# Swaps in a minibinder against an HTH marR-type domain-containing protein

The target is an HTH marR-type domain-containing protein from Sphingomonadaceae.

Target sequence: MIDVVVRLPRKAVENTLLSAVTDNKEIDRRRLGEAKALLTGRLKLTACFIGVRFSDPSFNMILQLYVAAREGRQITVSQLSSLSGSSSTTALRHIEHLEALGYICREADRGDRRRANVAMLPPLSAAVDQWLDLQMAASRLGR

Starting binder sequence: SFKEASLKGMEEVASASIEEAEELLKDLYETIDRKAEEGDYKTSLQLLFMYHYEETVYLERKKNQ

A model of the two together, with the target as the first chain:
């Protein structure tokens, strides 16, 4: 990293730093938009070609958690389960798997102790950021 | 690496016939579910996210058909 910065001409280094600041705000906006588009568009053509897909609830849940985190919203276990497109039992099983991987955790709701919130942990948040960057590039290869 | 494998998979889907691309996607998703059934949730999840790169390439190709 430092070697790359040192090798650049001064003007290019300045533009790179300015682009990084602007790109971070713009990148975050593009990442969020891509995550939302994936959630709204997922069920169209692909569902017609593939039968029951056991792993879809995890993908849906991860995107829902990502969007909620970026919008400053909390999601309960019940809300996440409803958004997963699967039964409560199946959704809870996927939540347990993600929790065991260290990607999410459950926390008691401050406003209602009978409910638990689901928090996206930093390892998953960072992985989804990187994933969305390449996901946005993937459409260019299909043209 | 994950990025390199993902780019290779996207290139395969980009260059295959539409019918071959559909079969590649079906086969990959079957592997995703099989890994989850085996309890290898980390691999299943990595392949699931790789699958969606390839699906995006396929859908864009089909849109331009």
């Amino acid at each position: 990293m430092i070697d790359v910065v040192v090798r650049l001409p001064r003007k290019a280094v300045e533009n790179t730093l300015l682009s990084a600041v602007t790109d971070n705000k713009e990148i975050d906006r593009r990442r969020l938009g891509e995550a939302k588009a994936l959630l709204t568009g997922r069920l169209k053509l692909t569902a017609c070609f593939i039968g029951v897909r056991f792993s879809d609830p995890s993908f849906n849940m991860i995107l829902q958690l990502y969007v909620a985190a970026r919008e400053g919203r909390q999601i309960t276990v019940s809300q996440l389960s409803s958004l997963s497109g699967s039964s409560s039992t199946t959704a809870l099983r996927h939540i347990e798997h993600l929790e065991a991987l260290g990607y999410i955790c459950r926390e008691a709701d401050r406003g209602d102790r009978r409910r638990a919130n689901v928090a996206m942990l930093p390892p998953l948040s960072a992985a989804v950021d990187q994933w969305l960057d390449l996901q946005m590039a993937a459409s260019r290869l299909g043209r | 690496s994950f990025k390199e494998a993902s780019l290779k998979g996207m290139e395969e889907v980009a260059s295959a016939s539409i019918e071959e691309a559909e079969e590649l996607l079906k086969d990959l998703y079957e592997t995703i579910d099989r890994k989850a059934e085996e309890g290898d949730y980390k691999t299943s999840l990595q392949l699931l996210f790789m699958y969606h790169y390839e699906e995006t390439v396929y859908l864009e190709r089909k849109k331009n058909q």

All structures and binding changes here are predicted by a computational model, not measured.

## Trial 1: histidine 52 to tryptophan, glutamate 60 to asparagine

How does the starting binder respond to these swaps in its third helix?

It ranks far worse, so the parent sequence stays. Binder His52 lies against target Arg42, Phe59 and Trp131, and binder Glu60 against target Ser139, Gly142 and Arg143. The variant cannot be placed reliably, and neither swap can be blamed alone.

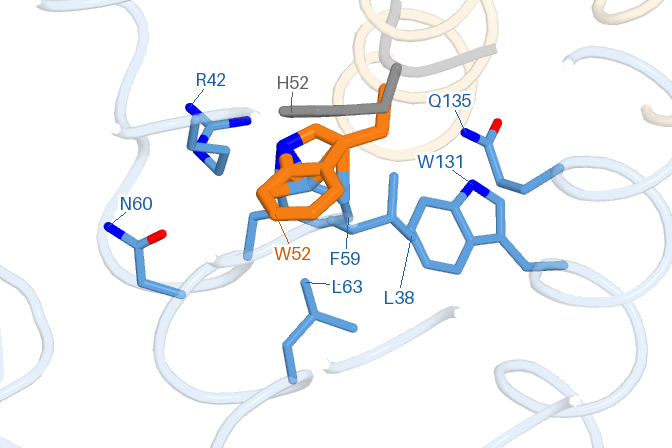
Histidine 52 to tryptophan, with the old side chain gray, the new one orange, and target residues including Arg42, Phe59 and Trp131 blue. Each close-up shows one of several predicted models, with close polar atoms joined by dashes; the description keeps to bonds found in a majority of the models.

## Trial 2: tyrosine 53 to asparagine

What happens when a small amide replaces this third-helix ring?

The swap is predicted to boost binding greatly and enters the parent sequence. Binder Tyr53 touches target Trp131, Leu134 and Gln135, hydrogen-bonding to the Trp131 backbone. Asparagine still touches the first two and hydrogen-bonds to Trp131 and Gln135.

Elsewhere, binder Phe2 gains contact with target Leu134, and binder Leu48 with target Asp56. Hydrogen bonds from binder Tyr29 to target Asp56 and from binder Asp33 to the target Phe54 backbone disappear. Removing the bulky ring may let the helices settle more comfortably.

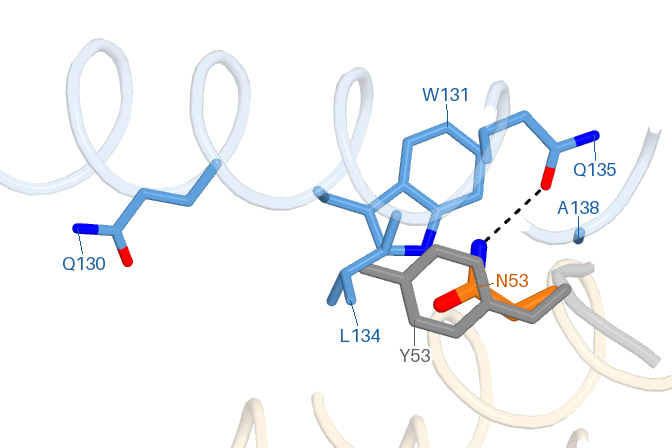
Tyrosine 53 to asparagine, beside target Trp131, Leu134 and Gln135.

## Trial 3: leucine 45 to phenylalanine

How does a larger hydrophobic side chain fare early in the third helix?

It is inferior by the score and is dropped. Binder Leu45 rests against target Ile62 and Tyr103. Phenylalanine keeps Tyr103 and reaches target Ser58, His97, Leu98 and Leu101, but loses Ile62. Leucine's fit may matter more than the ring's wider reach.

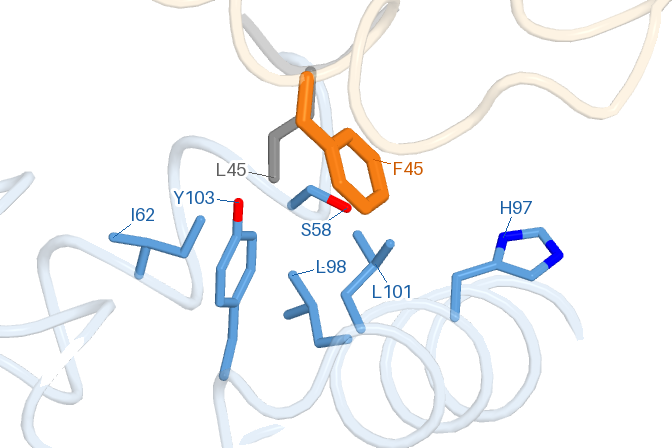
Leucine 45 to phenylalanine, among target Ile62, His97, Leu101 and Tyr103.

## Trial 4: phenylalanine 49 to isoleucine, histidine 52 to phenylalanine

What comes of changing two rings a helical turn apart?

The pair is predicted to be very harmful and is discarded. Both original residues touch target Phe59 and Trp131, and binder Phe49 also meets target Ile62. No dependable complex emerges, perhaps because this aromatic cluster is disturbed.

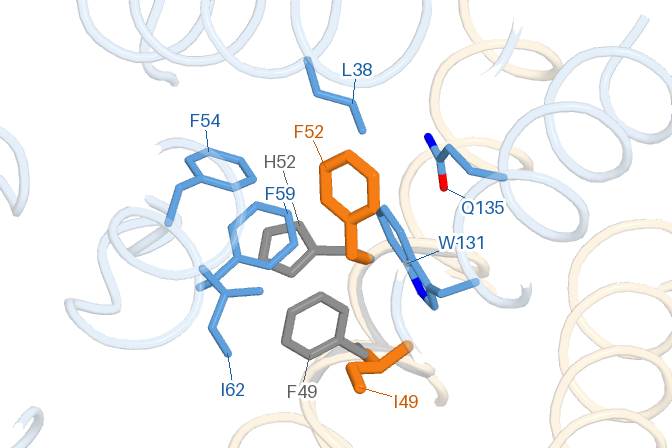
Phenylalanine 49 to isoleucine and histidine 52 to phenylalanine, overlaid on the parent pose near target Phe59, Ile62 and Trp131.

## Trial 5: phenylalanine 49 to asparagine, asparagine 53 to phenylalanine

What if these two binder residues trade places?

The exchange ranks far worse and is not kept. Composition is unchanged, but an amide would now face target Phe59 and Ile62, while binder position 53 loses its hydrogen-bonding side chain. Either could matter, and the variant's placement is uncertain.

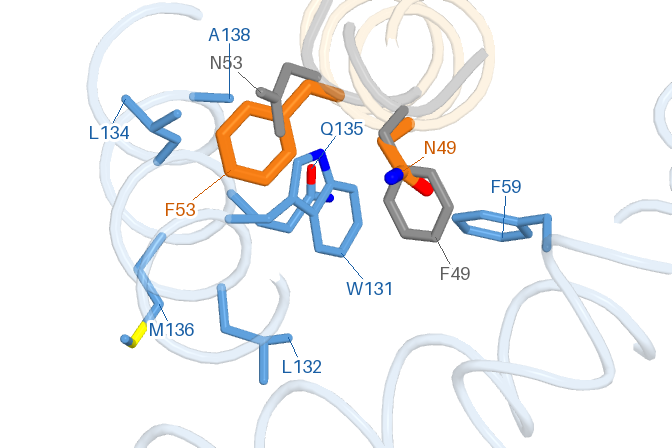
Phenylalanine 49 to asparagine and asparagine 53 to phenylalanine, overlaid on the parent pose near target Phe59, Trp131 and Gln135.

## Trial 6: phenylalanine 49 to tyrosine, asparagine 64 to tryptophan

How do an added hydroxyl and a large ring near the binder's end fare?

Predicted binding diminishes sharply, so neither is retained. Binder Asn64 only grazes target Gly142 and Arg143, whereas binder Phe49 sits among hydrophobic residues that may accommodate a hydroxyl poorly. Without a trustworthy pose or separate swaps, that remains a guess.

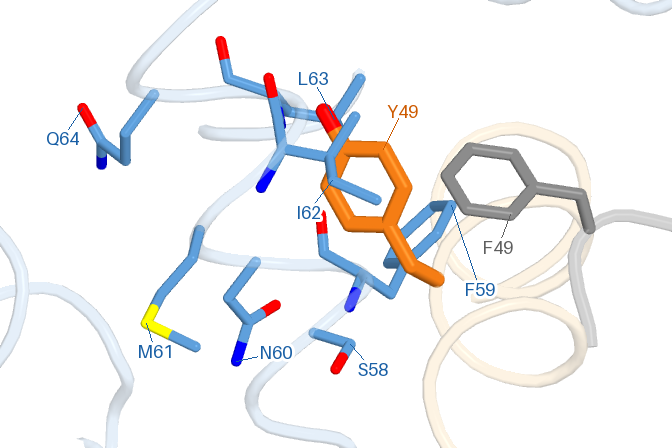
Phenylalanine 49 to tyrosine, overlaid on the parent pose near target Phe59 and Ile62.

## Trial 7: phenylalanine 49 to valine

What does a small hydrophobic side chain do here?

Valine is far inferior by the score, and binder Phe49 stays. The model finds no convincing arrangement for the variant. Valine is probably too short to span target Phe59, Ile62 and Trp131 as the ring does.

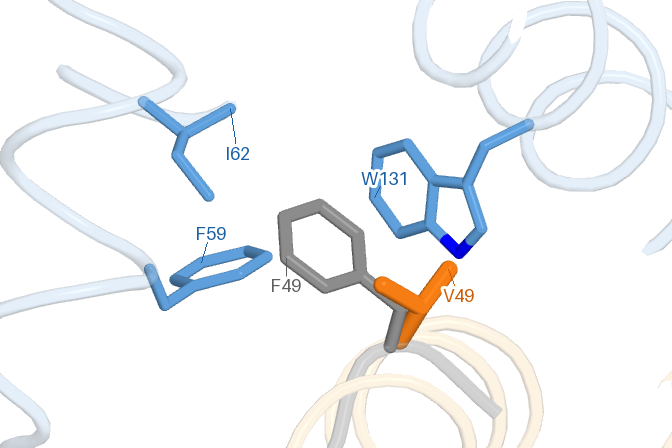
Phenylalanine 49 to valine, overlaid on the parent pose near target Phe59, Ile62 and Trp131.

## Trial 8: tyrosine 41 to isoleucine, threonine 56 to tyrosine

What follows when the third helix loses one tyrosine and gains another?

The variant ranks far worse and is set aside. Binder Tyr41 touches target His97, while binder Thr56 hydrogen-bonds to target Gln135 and nestles against Ala138 and Ser139 on the same target helix. Tyrosine might crowd that site, but the swaps are not separated and the complex is uncertain.

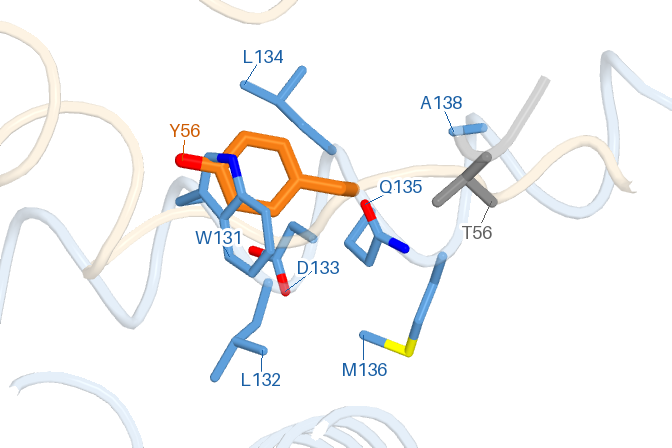
Threonine 56 to tyrosine, overlaid on the parent pose near target Gln135 and Ala138.

## Trial 9: glutamate 23 to lysine

What does reversing a charge on the binder's second helix do?

The swap is predicted to be harmless, ranking about the same, and is not adopted. Neither side chain makes lasting contact with the target, which probably explains the indifference.

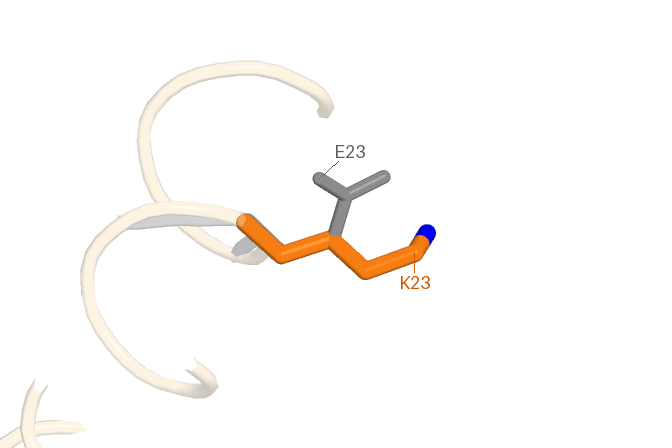
Glutamate 23 to lysine, with no target residue near enough to draw.

## Trial 10: leucine 48 to valine

How does the binder take the loss of one carbon here?

The swap is predicted to diminish binding greatly, so leucine remains. Binder Leu48 reaches target Asp56 and Phe59, while the variant has no reliable placement. Valine's shorter reach and weaker helix preference could both contribute.

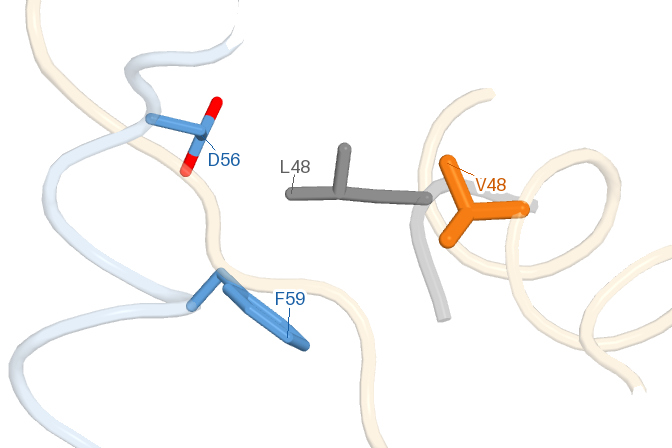
Leucine 48 to valine, overlaid on the parent pose near target Asp56 and Phe59.

## Trial 11: leucine 7 to alanine, valine 57 to alanine

What is the effect of alanines in the first and third helices?

Together they are far inferior by the score and are dropped. Binder Leu7 covers target Leu134, and binder Val57 covers target Ala138 and Leu141. Trimming both plausibly exposes this hydrophobic stripe, though the model offers no firm structure to check.

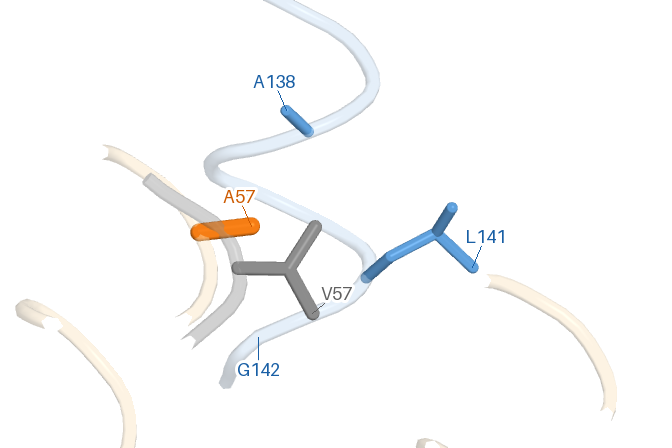
Valine 57 to alanine, overlaid on the parent pose near target Ala138, Leu141 and Gly142.

## Trial 12: asparagine 53 to leucine, arginine 61 to methionine

What happens when two polar third-helix residues become hydrophobic?

The pair is predicted to be helpful, and both join the parent sequence. Binder Leu53 gives up asparagine's hydrogen bonds but lies against target Trp131, Leu134 and Gln135. Binder Met61 keeps arginine's contact and backbone-to-backbone hydrogen bond with target Gly142. Binder Met10 gains target Ala137, while binder Val57 loses target Leu141.

Leucine may suit this largely nonpolar patch without tyrosine's bulk, but the credit cannot be divided between the swaps.

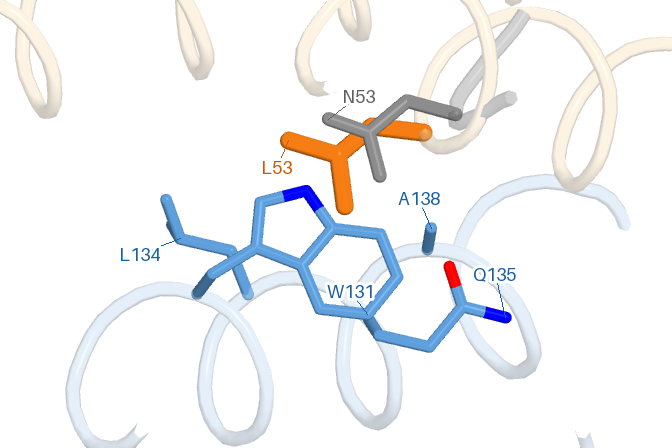
Asparagine 53 to leucine, beside target Trp131, Leu134 and Gln135.

## Trial 13: serine 6 to alanine, phenylalanine 49 to histidine

How does a first-helix alanine fare alongside a different ring at position 49?

This combination ranks far worse and is discarded. Binder Ser6 merely brushes target Leu134, so the likelier cause is the smaller, polar histidine facing target Phe59, Ile62 and Trp131. The variant's own contacts cannot be assigned reliably.

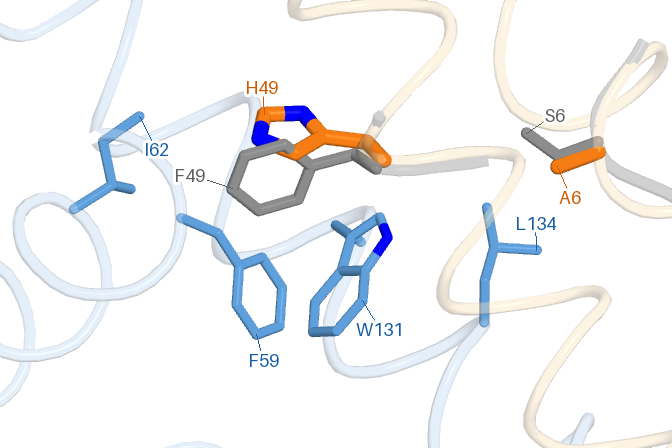
Serine 6 to alanine and phenylalanine 49 to histidine, overlaid on the parent pose near target Phe59, Trp131 and Leu134.

## Trial 14: phenylalanine 49 to methionine, leucine 53 to serine

What do a flexible chain and a small hydroxyl bring to these positions?

They are predicted to be very harmful, leaving the parent sequence unchanged. Binder Phe49 and Leu53 both lean on target Trp131. Methionine lacks a flat face and serine offers little nonpolar surface, so either may explain why no credible complex appears.

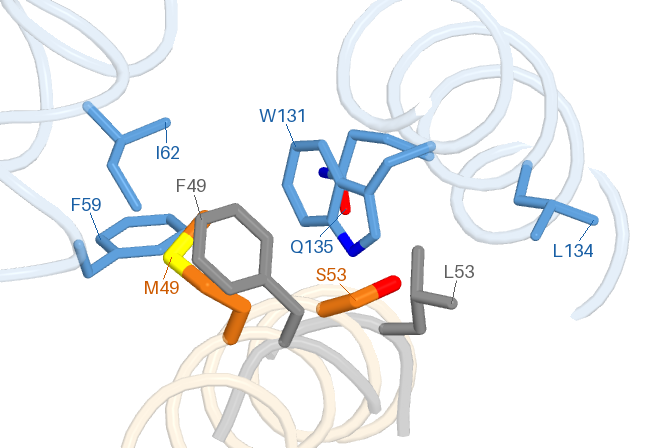
Phenylalanine 49 to methionine and leucine 53 to serine, overlaid on the parent pose near target Phe59, Trp131 and Leu134.

## Trial 15: tyrosine 29 to arginine, leucine 53 to asparagine

What if asparagine returns while the second helix gains a positive charge?

The result is far inferior by the score and is not kept. Binder Tyr29 touches target Arg53 and hydrogen-bonds to target Ser55; the variant's pose is unresolved. Since binder Asn53 is tolerated in trial 2, suspicion falls mainly on the new arginine, which could repel target Arg53.

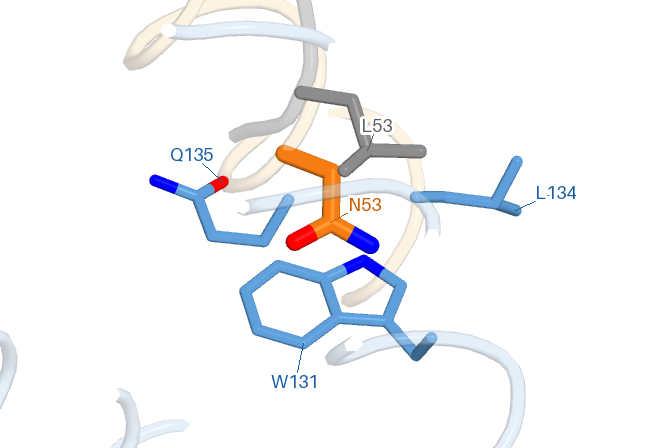
Leucine 53 to asparagine, overlaid on the parent pose near target Trp131, Leu134 and Gln135.

## Trial 16: phenylalanine 49 to isoleucine

How does this swap from trial 4 behave alone?

Predicted binding falls steeply, and phenylalanine is retained. Isoleucine touches target Trp131 but loses target Phe59 and Ile62, along with its backbone's hydrogen bond to Trp131. The binder shifts, separating its Phe2 from target Trp131 and loosening its Thr56 from target Gln135. The ring therefore seems to anchor the wider interface.

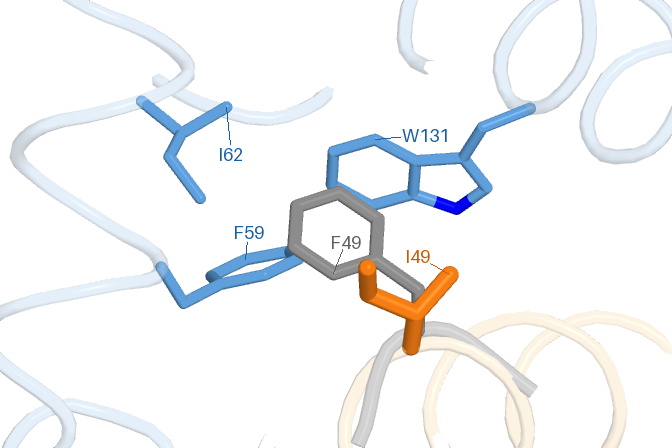
Phenylalanine 49 to isoleucine, with target Phe59, Ile62 and Trp131.

## Trial 17: glutamate 11 to aspartate

What does shortening an acidic side chain in the first helix do?

It ranks worse and is dropped. Binder Glu11 only skims target Leu141; aspartate makes no stable contact, and the binder shifts. These contacts do not explain the loss, though aspartate's lower helix preference might.

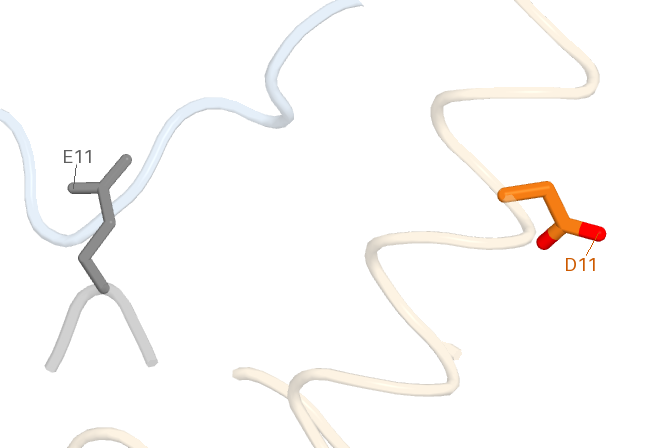
Glutamate 11 to aspartate, with the old binder overlaid on the new pose and no target residue near enough to draw.

## What the predictions favor

The best design comes from trial 12 and is far superior to the start by the score, with a confidently predicted interface. Its net swaps are tyrosine 53 to leucine and arginine 61 to methionine.

Final binder sequence: SFKEASLKGMEEVASASIEEAEELLKDLYETIDRKAEEGDYKTSLQLLFMYHLEETVYLEMKKNQ

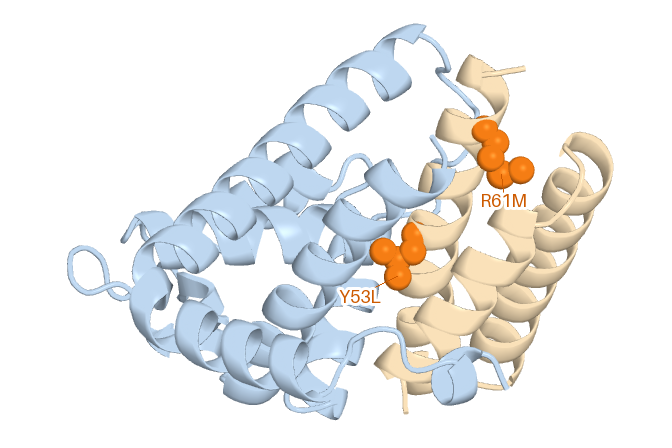
The final complex, with the target pale blue, the binder pale orange and the side chains that differ from the start as orange spheres.

The predictions favor a third helix with phenylalanine at binder position 49, facing target Phe59, Ile62 and Trp131, supported by leucines at 45 and 48. At binder position 53 they prefer a medium side chain to tyrosine, with leucine ranking best when paired with Met61.

Paired swaps suggest, less firmly, keeping the binder's hydrophobic Leu7 and Val57, its rings at Tyr29, Tyr41 and His52, its small hydrogen-bonding Thr56, and Glu60. The predictions argue against replacing binder Phe49, enlarging Leu45 to a ring, or shortening Leu48 or Glu11.